# Design review of a nanobody against a FaeA-like family protein

The starting design was a 121-residue nanobody (VHH) seated against a helix of a FaeA-like family protein from Enterobacterales. All structures and binding effects described here were computed, not measured.

Target sequence: MDKLTKKERIYMNLGKICSTRMGETRSTDPYLPESCWPKTREVAEECGESIYVTRHWLLQLVGEGKVNCYQGGAGRSNSLRWCIPNR

Starting nanobody: EVQLVESGGGLVQPGGSLRLSCAASGFTYGILGTGWFRQAPGQEREFVAAIEESDGSTDYSDSAEGRFTISRDNAKNTVYLQMNSLKPEDTGVYFCAREQLTPSGGAYLVWGQGTQVTVSS

Co-folded model of the target and the binder:
């Protein structure tokens, strides 16, 4: 039984959400369309973490090149979406 | 480019108080939020408190809840952490982190250098 850090759990759960959604898109594109990228709340709920903690570690992962983010919808509230490149 | 400077750390007896400051300078396109983290030697960095830029809502770790208060002074571009009822377990380097927006719809983190807090009997 291995203990994972919060950062590792967040990364794993993001990957799970993205993989599930990739299977649902029926696209041959190796990347999930931005409209399908999970929002911070969706990742946070999957991980059992607050919005801020989730966003913090996701941004750390963006800085490491392991995650991309995108603010969807012009003129809407700041609602970031996240994906793992190559998944 | 944004720079964050923490200050206000020091040596304090158990039960004492400290007020940390995180002062920001430099250009920013926009801010999502600011948080405080701490790290003791040999331990992972852990979340302490955060404040959302848009509505001022706050979040605290279990260990901080009820003892620490995060606040913001927009006129001074500074975020504070008021720490009361300090315990030896609160000892560590305290870092602030700010979530910056980009014009292209992305975001990134900026960290300060840290300020030492030591709670010793």
């Amino acid at each position: 039984m291995d203990k994972l850090t919060k950062k590792e759990r967040i990364y794993m759960n993001l990957g799970k959400i993205c993989s599930t959604r990739m299977g649902e898109t029926r696209s041959t594109d190796p990347y999930l369309p931005e409209s399908c990228w999970p929002k911070t709340r969706e990742v946070a709920e999957e991980c059992g973490e607050s919005i801020y903690v989730t966003r913090h570690w996701l941004l750390q992962l963006v800085g490491e090149g392991k995650v991309n983010c995108y603010q969807g919808g012009a003129g809407r509230s700041n609602s970031l979406r996240w994906c793992i490149p190559n998944r | 480019e944004v720079q964050l400077v923490e200050s206000g750390g020091g040596l304090v007896q158990p039960g004492g108080s400290l007020r940390l400051s995180c002062a920001a300078s430099g250009f920013t396109y926009g801010i999502l939020g600011t948080g405080w983290f701490r790290q003791a030697p040999g331990q992972e960095r852990e979340f302490v408190a955060a404040i959302e830029e848009s509505d001022g809502s706050t979040d605290y770790s279990d260990s901080a809840e009820g003892r620490f208060t995060i606040s913001r002074d927009n006129a001074k571009n500074t975020v504070y952490l008021q720490m009361n009822s300090l315990k030896p377990e609160d000892t560590g380097v305290y870092f602030c982190a700010r979530e910056q927006l980009t014009p292209s719809g992305g975001a990134y983190l900026v960290w300060g250098q840290g300020t030492q807090v030591t709670v010793s009997s």

Residues are numbered sequentially along each chain, not by an antibody scheme. Target Tyr52 lay against the binder's Phe47, Ala50 and Glu99 and formed a hydrogen bond with the backbone of binder Gly35. Target Arg55 made salt bridges with binder Glu52 and Glu99 and touched binder Leu32, while the binder's Phe37, Leu109 and Trp111 gathered around target His56. Beyond the helix, binder Asp59 hydrogen-bonded to target Ser50, binder Gly105 paired backbones with target Gln71, and binder Ala107 rested on target Leu80.

Each mutant was made from and compared with the parent, meaning the best design at that point.

1. L32Y in CDR1 and E99H in CDR3 gave a mutant predicted to bind better, and it became the parent. Tyr32 kept the leucine's contacts with target Arg55 and Leu80. His99 gave up the salt bridge but still lay against target Tyr52, Arg55 and Leu59, now also reaching His56 and hydrogen-bonding to Arg55 and His56. Elsewhere, the backbone of binder Ala97 bonded to target Tyr52, and the pairing with target Gln71 was lost. A closer fit to the helix may have outweighed the losses, though neither edit was tested alone.

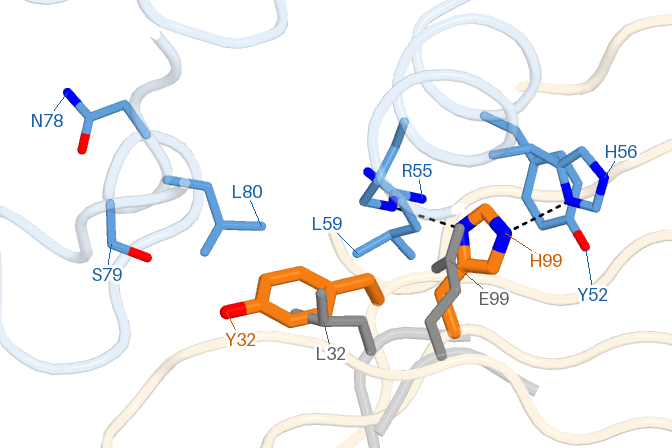
E99H and L32Y near target Tyr52, Arg55, His56, Leu59 and Leu80, with old side chains in gray, new ones in orange and target residues in blue. Only one of the repeated predictions is pictured each time, with dashes for its possible hydrogen bonds; the text counts only contacts that most of the models share.

2. G35R, in CDR1, was predicted to bind far worse. The parent's glycine had bonded to target Tyr52 through its backbone, whereas the mutant could not be placed reliably on the target. So close an approach probably left no room for a side chain.

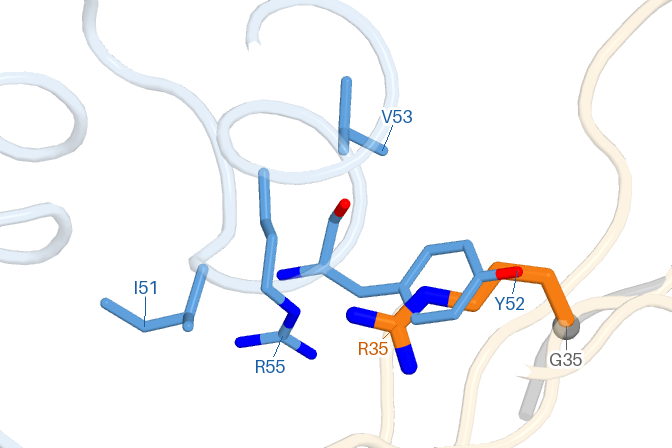
G35R laid onto the parent's pose, with target Ile51, Tyr52, Val53 and Arg55.

3. With G33A and G35L together in CDR1, predicted binding was much worse. Leu35 lost the backbone hydrogen bond and only grazed target Tyr52, while Ala33 kept just a faint contact with target Arg55. Binder Phe37 also parted from target Tyr52, and binder Tyr32 from target Arg55. New contacts, including a hydrogen bond from binder Glu52 to target Ser77, apparently did not compensate.

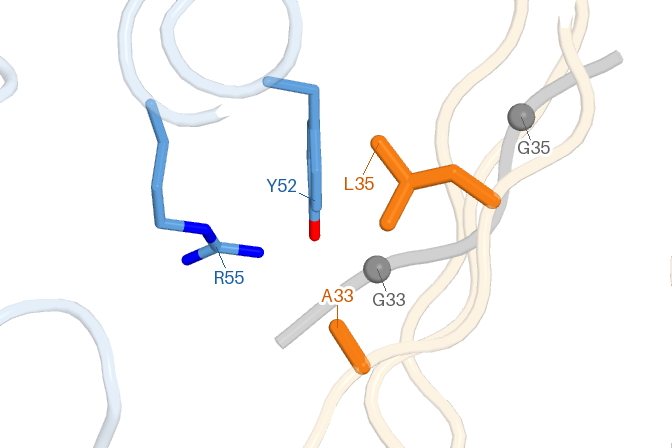
G35L and G33A beside target Tyr52 and Arg55.

4. The G35D mutant was predicted to bind far worse. No dependable pose replaced the one in which Gly35 bonded to target Tyr52. Since a short acidic residue fared as poorly as a long basic one, crowding seemed a likelier cause than the sign of the charge.

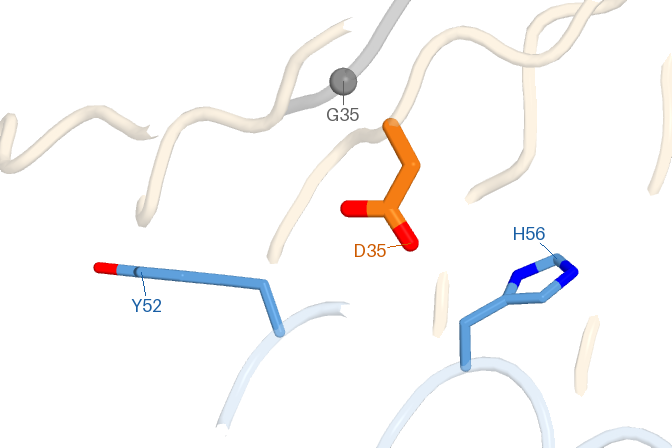
G35D with target Tyr52 and His56.

5. Pairing E52D in CDR2 with A97S in CDR3 made predicted binding far worse. Asp52 kept the salt bridge to target Arg55 but, being one methylene shorter, no longer lay against target Ile51. Ser97 kept the backbone bond to target Tyr52 and added a side-chain hydrogen bond to it. Lost packing or the cost of burying a hydroxyl may have mattered, but the contacts did not explain so large a drop.

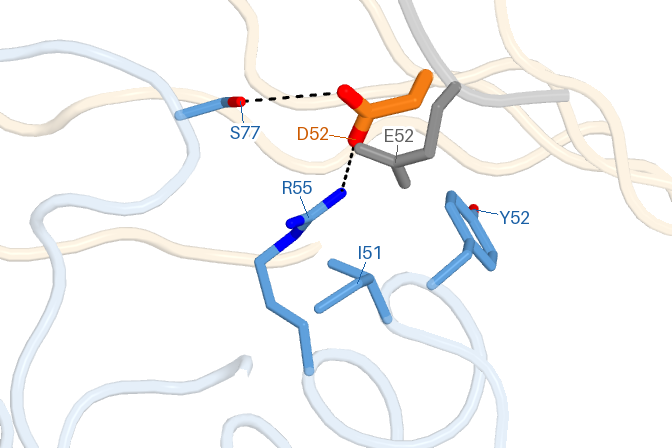
E52D among target Ile51, Tyr52, Arg55 and Ser77.

6. R98Y, in CDR3, was predicted to bind worse. Arg98 had only brushed target Tyr52, and the tyrosine made no consistent contact with the target. That small difference explained little; the arginine may instead have helped shape its own loop.

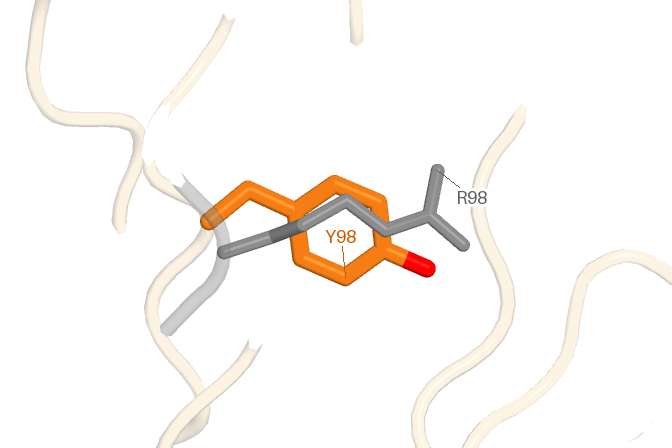
R98Y, with no target residue near enough to be drawn.

7. H99L left the nanobody predicted to bind far worse. His99 had fitted among target Tyr52, Arg55, His56 and Leu59, and with leucine the model found no convincing arrangement. Leucine is similar in size, but it is not flat and its side chain cannot form hydrogen bonds, so filling the space was probably not enough.

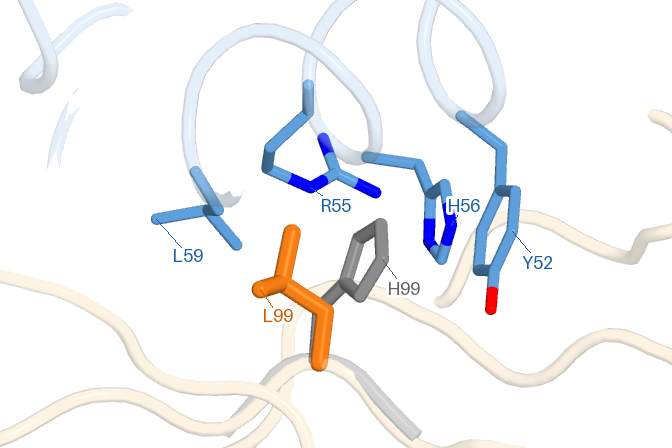
H99L superimposed on the parent's pose, with target Tyr52, Arg55, His56 and Leu59.

8. A mutant carrying G35V in CDR1 and G106E in CDR3 was predicted to bind much worse. Val35 lost the backbone bond to target Tyr52, and the binder's framework residues Phe37 and Phe47 both came off that ring. Glu106 found no lasting partner, where glycine had skimmed target Gln71 and Leu80. The disruption matched crowding at position 35, although the edits were not separated.

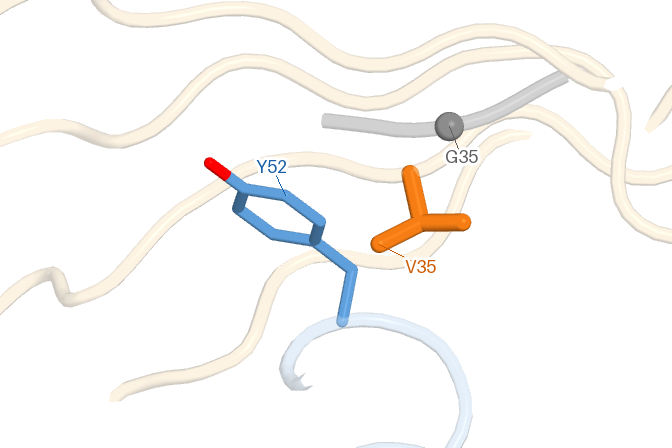
G35V next to target Tyr52.

9. A97V, at the base of CDR3, was predicted to bind better and was carried forward. Valine preserved the backbone hydrogen bond to target Tyr52 and added packing against target His56, although binder Phe37 lost its contact with target Tyr52. The extra methyl groups probably filled spare room beside the helix without burying a polar group.

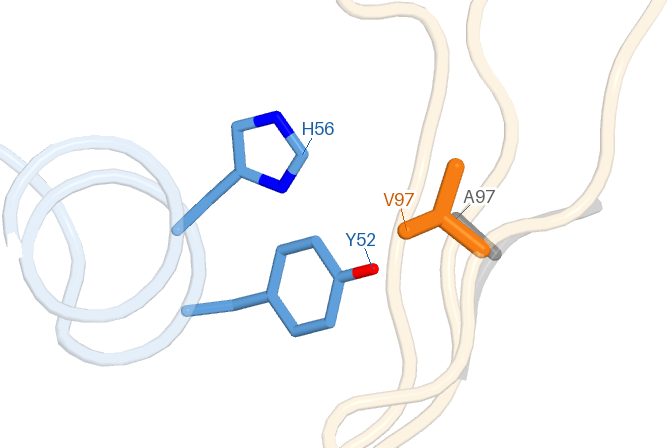
A97V beside target Tyr52 and His56.

10. For H99R, predicted binding was far worse. In the new parent, His99 hydrogen-bonded to target Tyr52, Arg55 and His56; the mutant had no trustworthy pose. Arginine can donate hydrogen bonds, but it presumably could not copy the compact ring's geometry, and it brought positive charge toward target Arg55.

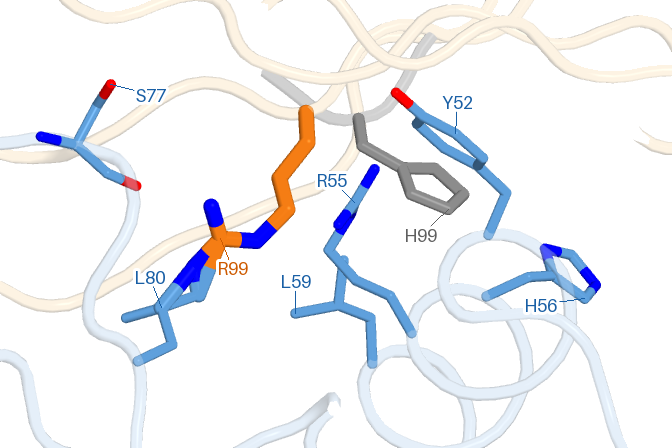
H99R with target Tyr52, Arg55, His56, Leu59, Ser77 and Leu80.

11. The adjacent CDR1 edits T34H and G35Y produced a mutant predicted to bind far worse. Thr34 had lightly touched target Tyr52 and Gly35 had bonded to it, but the mutant's placement was too uncertain to assign contacts. Losing the glycine could have been sufficient, so the effect of His34 remained unknown.

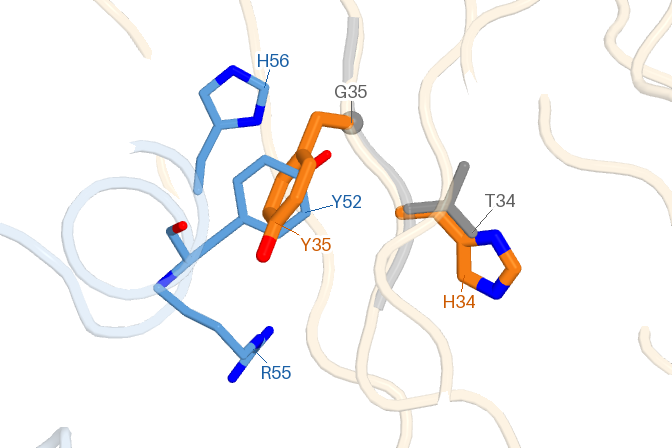
G35Y and T34H laid onto the parent's pose, near target Tyr52, Arg55 and His56.

12. H99I was predicted to bind much worse than the parent. The histidine's packing and hydrogen bonds along the target helix gave way to a poorly defined complex. As with leucine, a branched hydrocarbon seemed unable to stand in for a flat, polar ring.

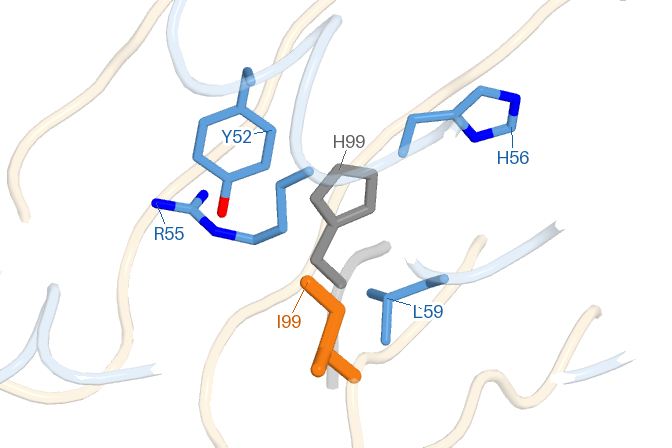
H99I among target Tyr52, Arg55, His56 and Leu59.

13. I31V with the reversion Y32L, both in CDR1, left predicted binding about the same, and the parent was retained. Neither residue at position 31 engaged the target consistently. Leu32 still lay against target Arg55 but lacked the tyrosine's contacts with target Ser77 and Leu80. Those contacts appeared to be worth little in this parent, unless Val31 offset their loss.

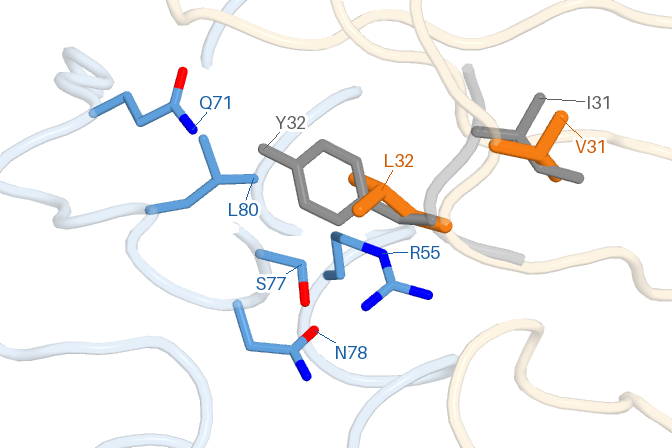
Y32L and I31V with target Arg55, Gln71, Ser77, Asn78 and Leu80.

14. Combining Y32L with H99R gave far worse predicted binding. Both parent residues had lain against target Arg55, and no reliable pose emerged once they were replaced. Arg99 was the likely cause, since it had done similar damage alone in mutant 10, while Leu32 had been tolerated in mutant 13.

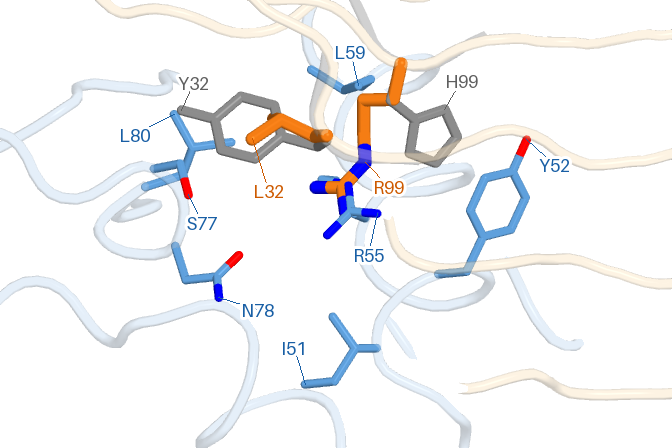
H99R and Y32L overlaid on the parent's pose, with target residues including Tyr52, Arg55, Leu59 and Leu80.

15. A50Y in CDR2, together with H99L, was predicted to bind far worse. Ala50 and His99 had both touched target Tyr52, and the mutant could not be positioned with confidence. A tyrosine might have crowded that ring, but H99L had already been very costly in an earlier parent, so position 50 could not be judged separately.

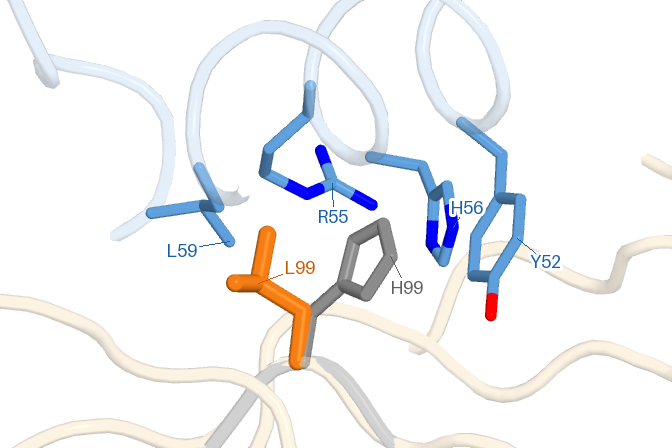
H99L placed on the parent's pose, beside target Tyr52, Arg55, His56 and Leu59.

16. With the CDR3 edits G106D and L109T, the mutant was predicted to bind better and became the parent. Asp106 had no stable target contact, and Thr109 merely grazed target Leu59, where leucine had covered target His56, Leu59 and Gln60. His99 also lost its hydrogen bonds to target Tyr52 and His56. In exchange, binder Tyr32 bonded to the backbone of target Asn78, binder Leu101 met target Gln71, and binder Ala107 moved from target Leu59 to Leu80. The gain may have come from the loop resettling, with neither edit's share established.

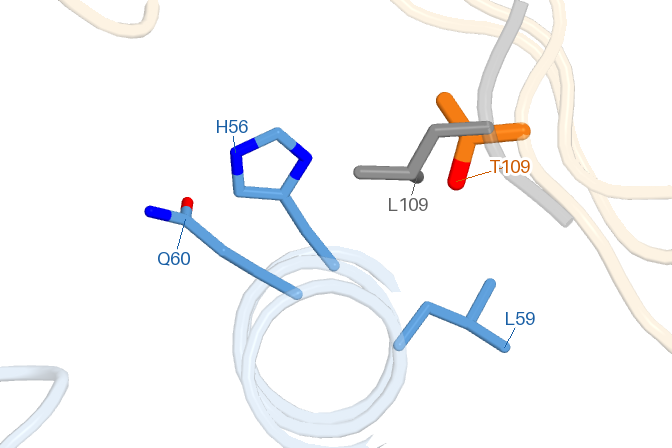
L109T near target His56, Leu59 and Gln60.

17. Y32V was predicted to bind worse. Valine still touched target Arg55 but lost the tyrosine's packing on target Leu80 and its bond to the backbone of target Asn78. Binder Leu101 also left target Gln71. Set beside mutant 13, this suggested either that valine was too short where leucine sufficed, or that tyrosine mattered more in this parent.

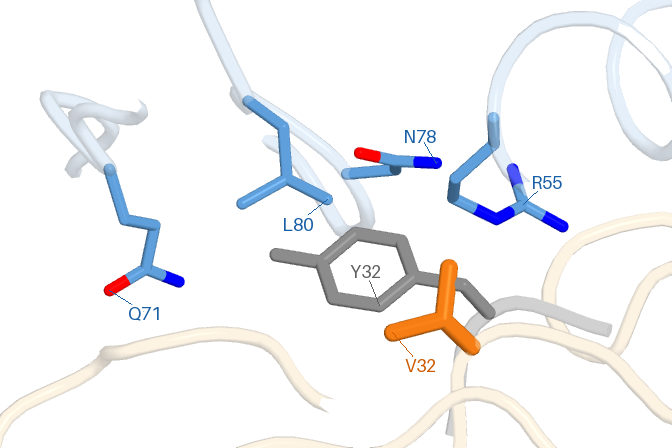
Y32V with target Arg55, Gln71, Asn78 and Leu80.

18. G33A, on its own in CDR1, made predicted binding worse. Glycine had only skimmed target Tyr52 and Arg55, whereas alanine packed against that tyrosine. The added contact did not explain the decline; the methyl group may have nudged the ring or strained a backbone shape suited to glycine.

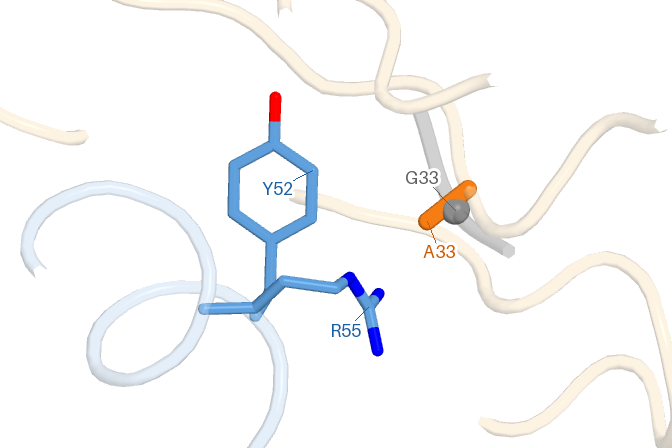
G33A beside target Tyr52 and Arg55.

The best design overall was mutant 16, which carried L32Y, A97V, E99H, G106D and L109T. It was predicted to bind far better than the starting design, and its interface was modelled with confidence.

Final nanobody: EVQLVESGGGLVQPGGSLRLSCAASGFTYGIYGTGWFRQAPGQEREFVAAIEESDGSTDYSDSAEGRFTISRDNAKNTVYLQMNSLKPEDTGVYFCVRHQLTPSGDAYTVWGQGTQVTVSS

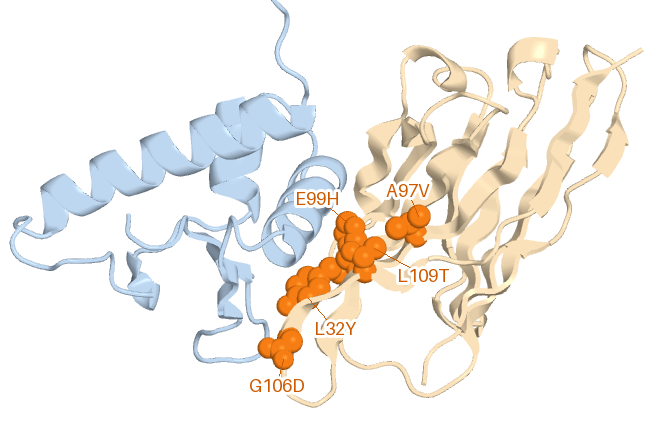
The whole final complex, with the target in pale blue, the binder in pale orange and side chains that differ from the start as orange spheres.

The predictions favored a binder fitted closely around target Tyr52, Arg55 and His56. The clearest preferences were glycine at binder position 35, leaving room for a backbone bond to target Tyr52, and histidine at 99, offering a compact ring that both packed and hydrogen-bonded. Valine was favored over alanine at 97, glycine over alanine at 33, and tyrosine over valine at 32, where leucine was tolerated in an earlier parent. The binder's Phe37, Phe47 and Trp111 supplied aromatic packing against the helix and its Asp59 bonded to target Ser50, though none of these was varied. Binder Glu52, paired with target Arg55, and the small Ala50 were worth keeping, on the weaker evidence of double mutants. Asp106 and Thr109 were supported only as a pair.

The predictions argued against adding a side chain at binder position 35, putting leucine, isoleucine or arginine at 99, or exchanging Arg98 for tyrosine. Extra contacts alone were a poor guide: what this target appeared to want most was room for its Tyr52 and a flat, polar partner beside its Arg55 and His56.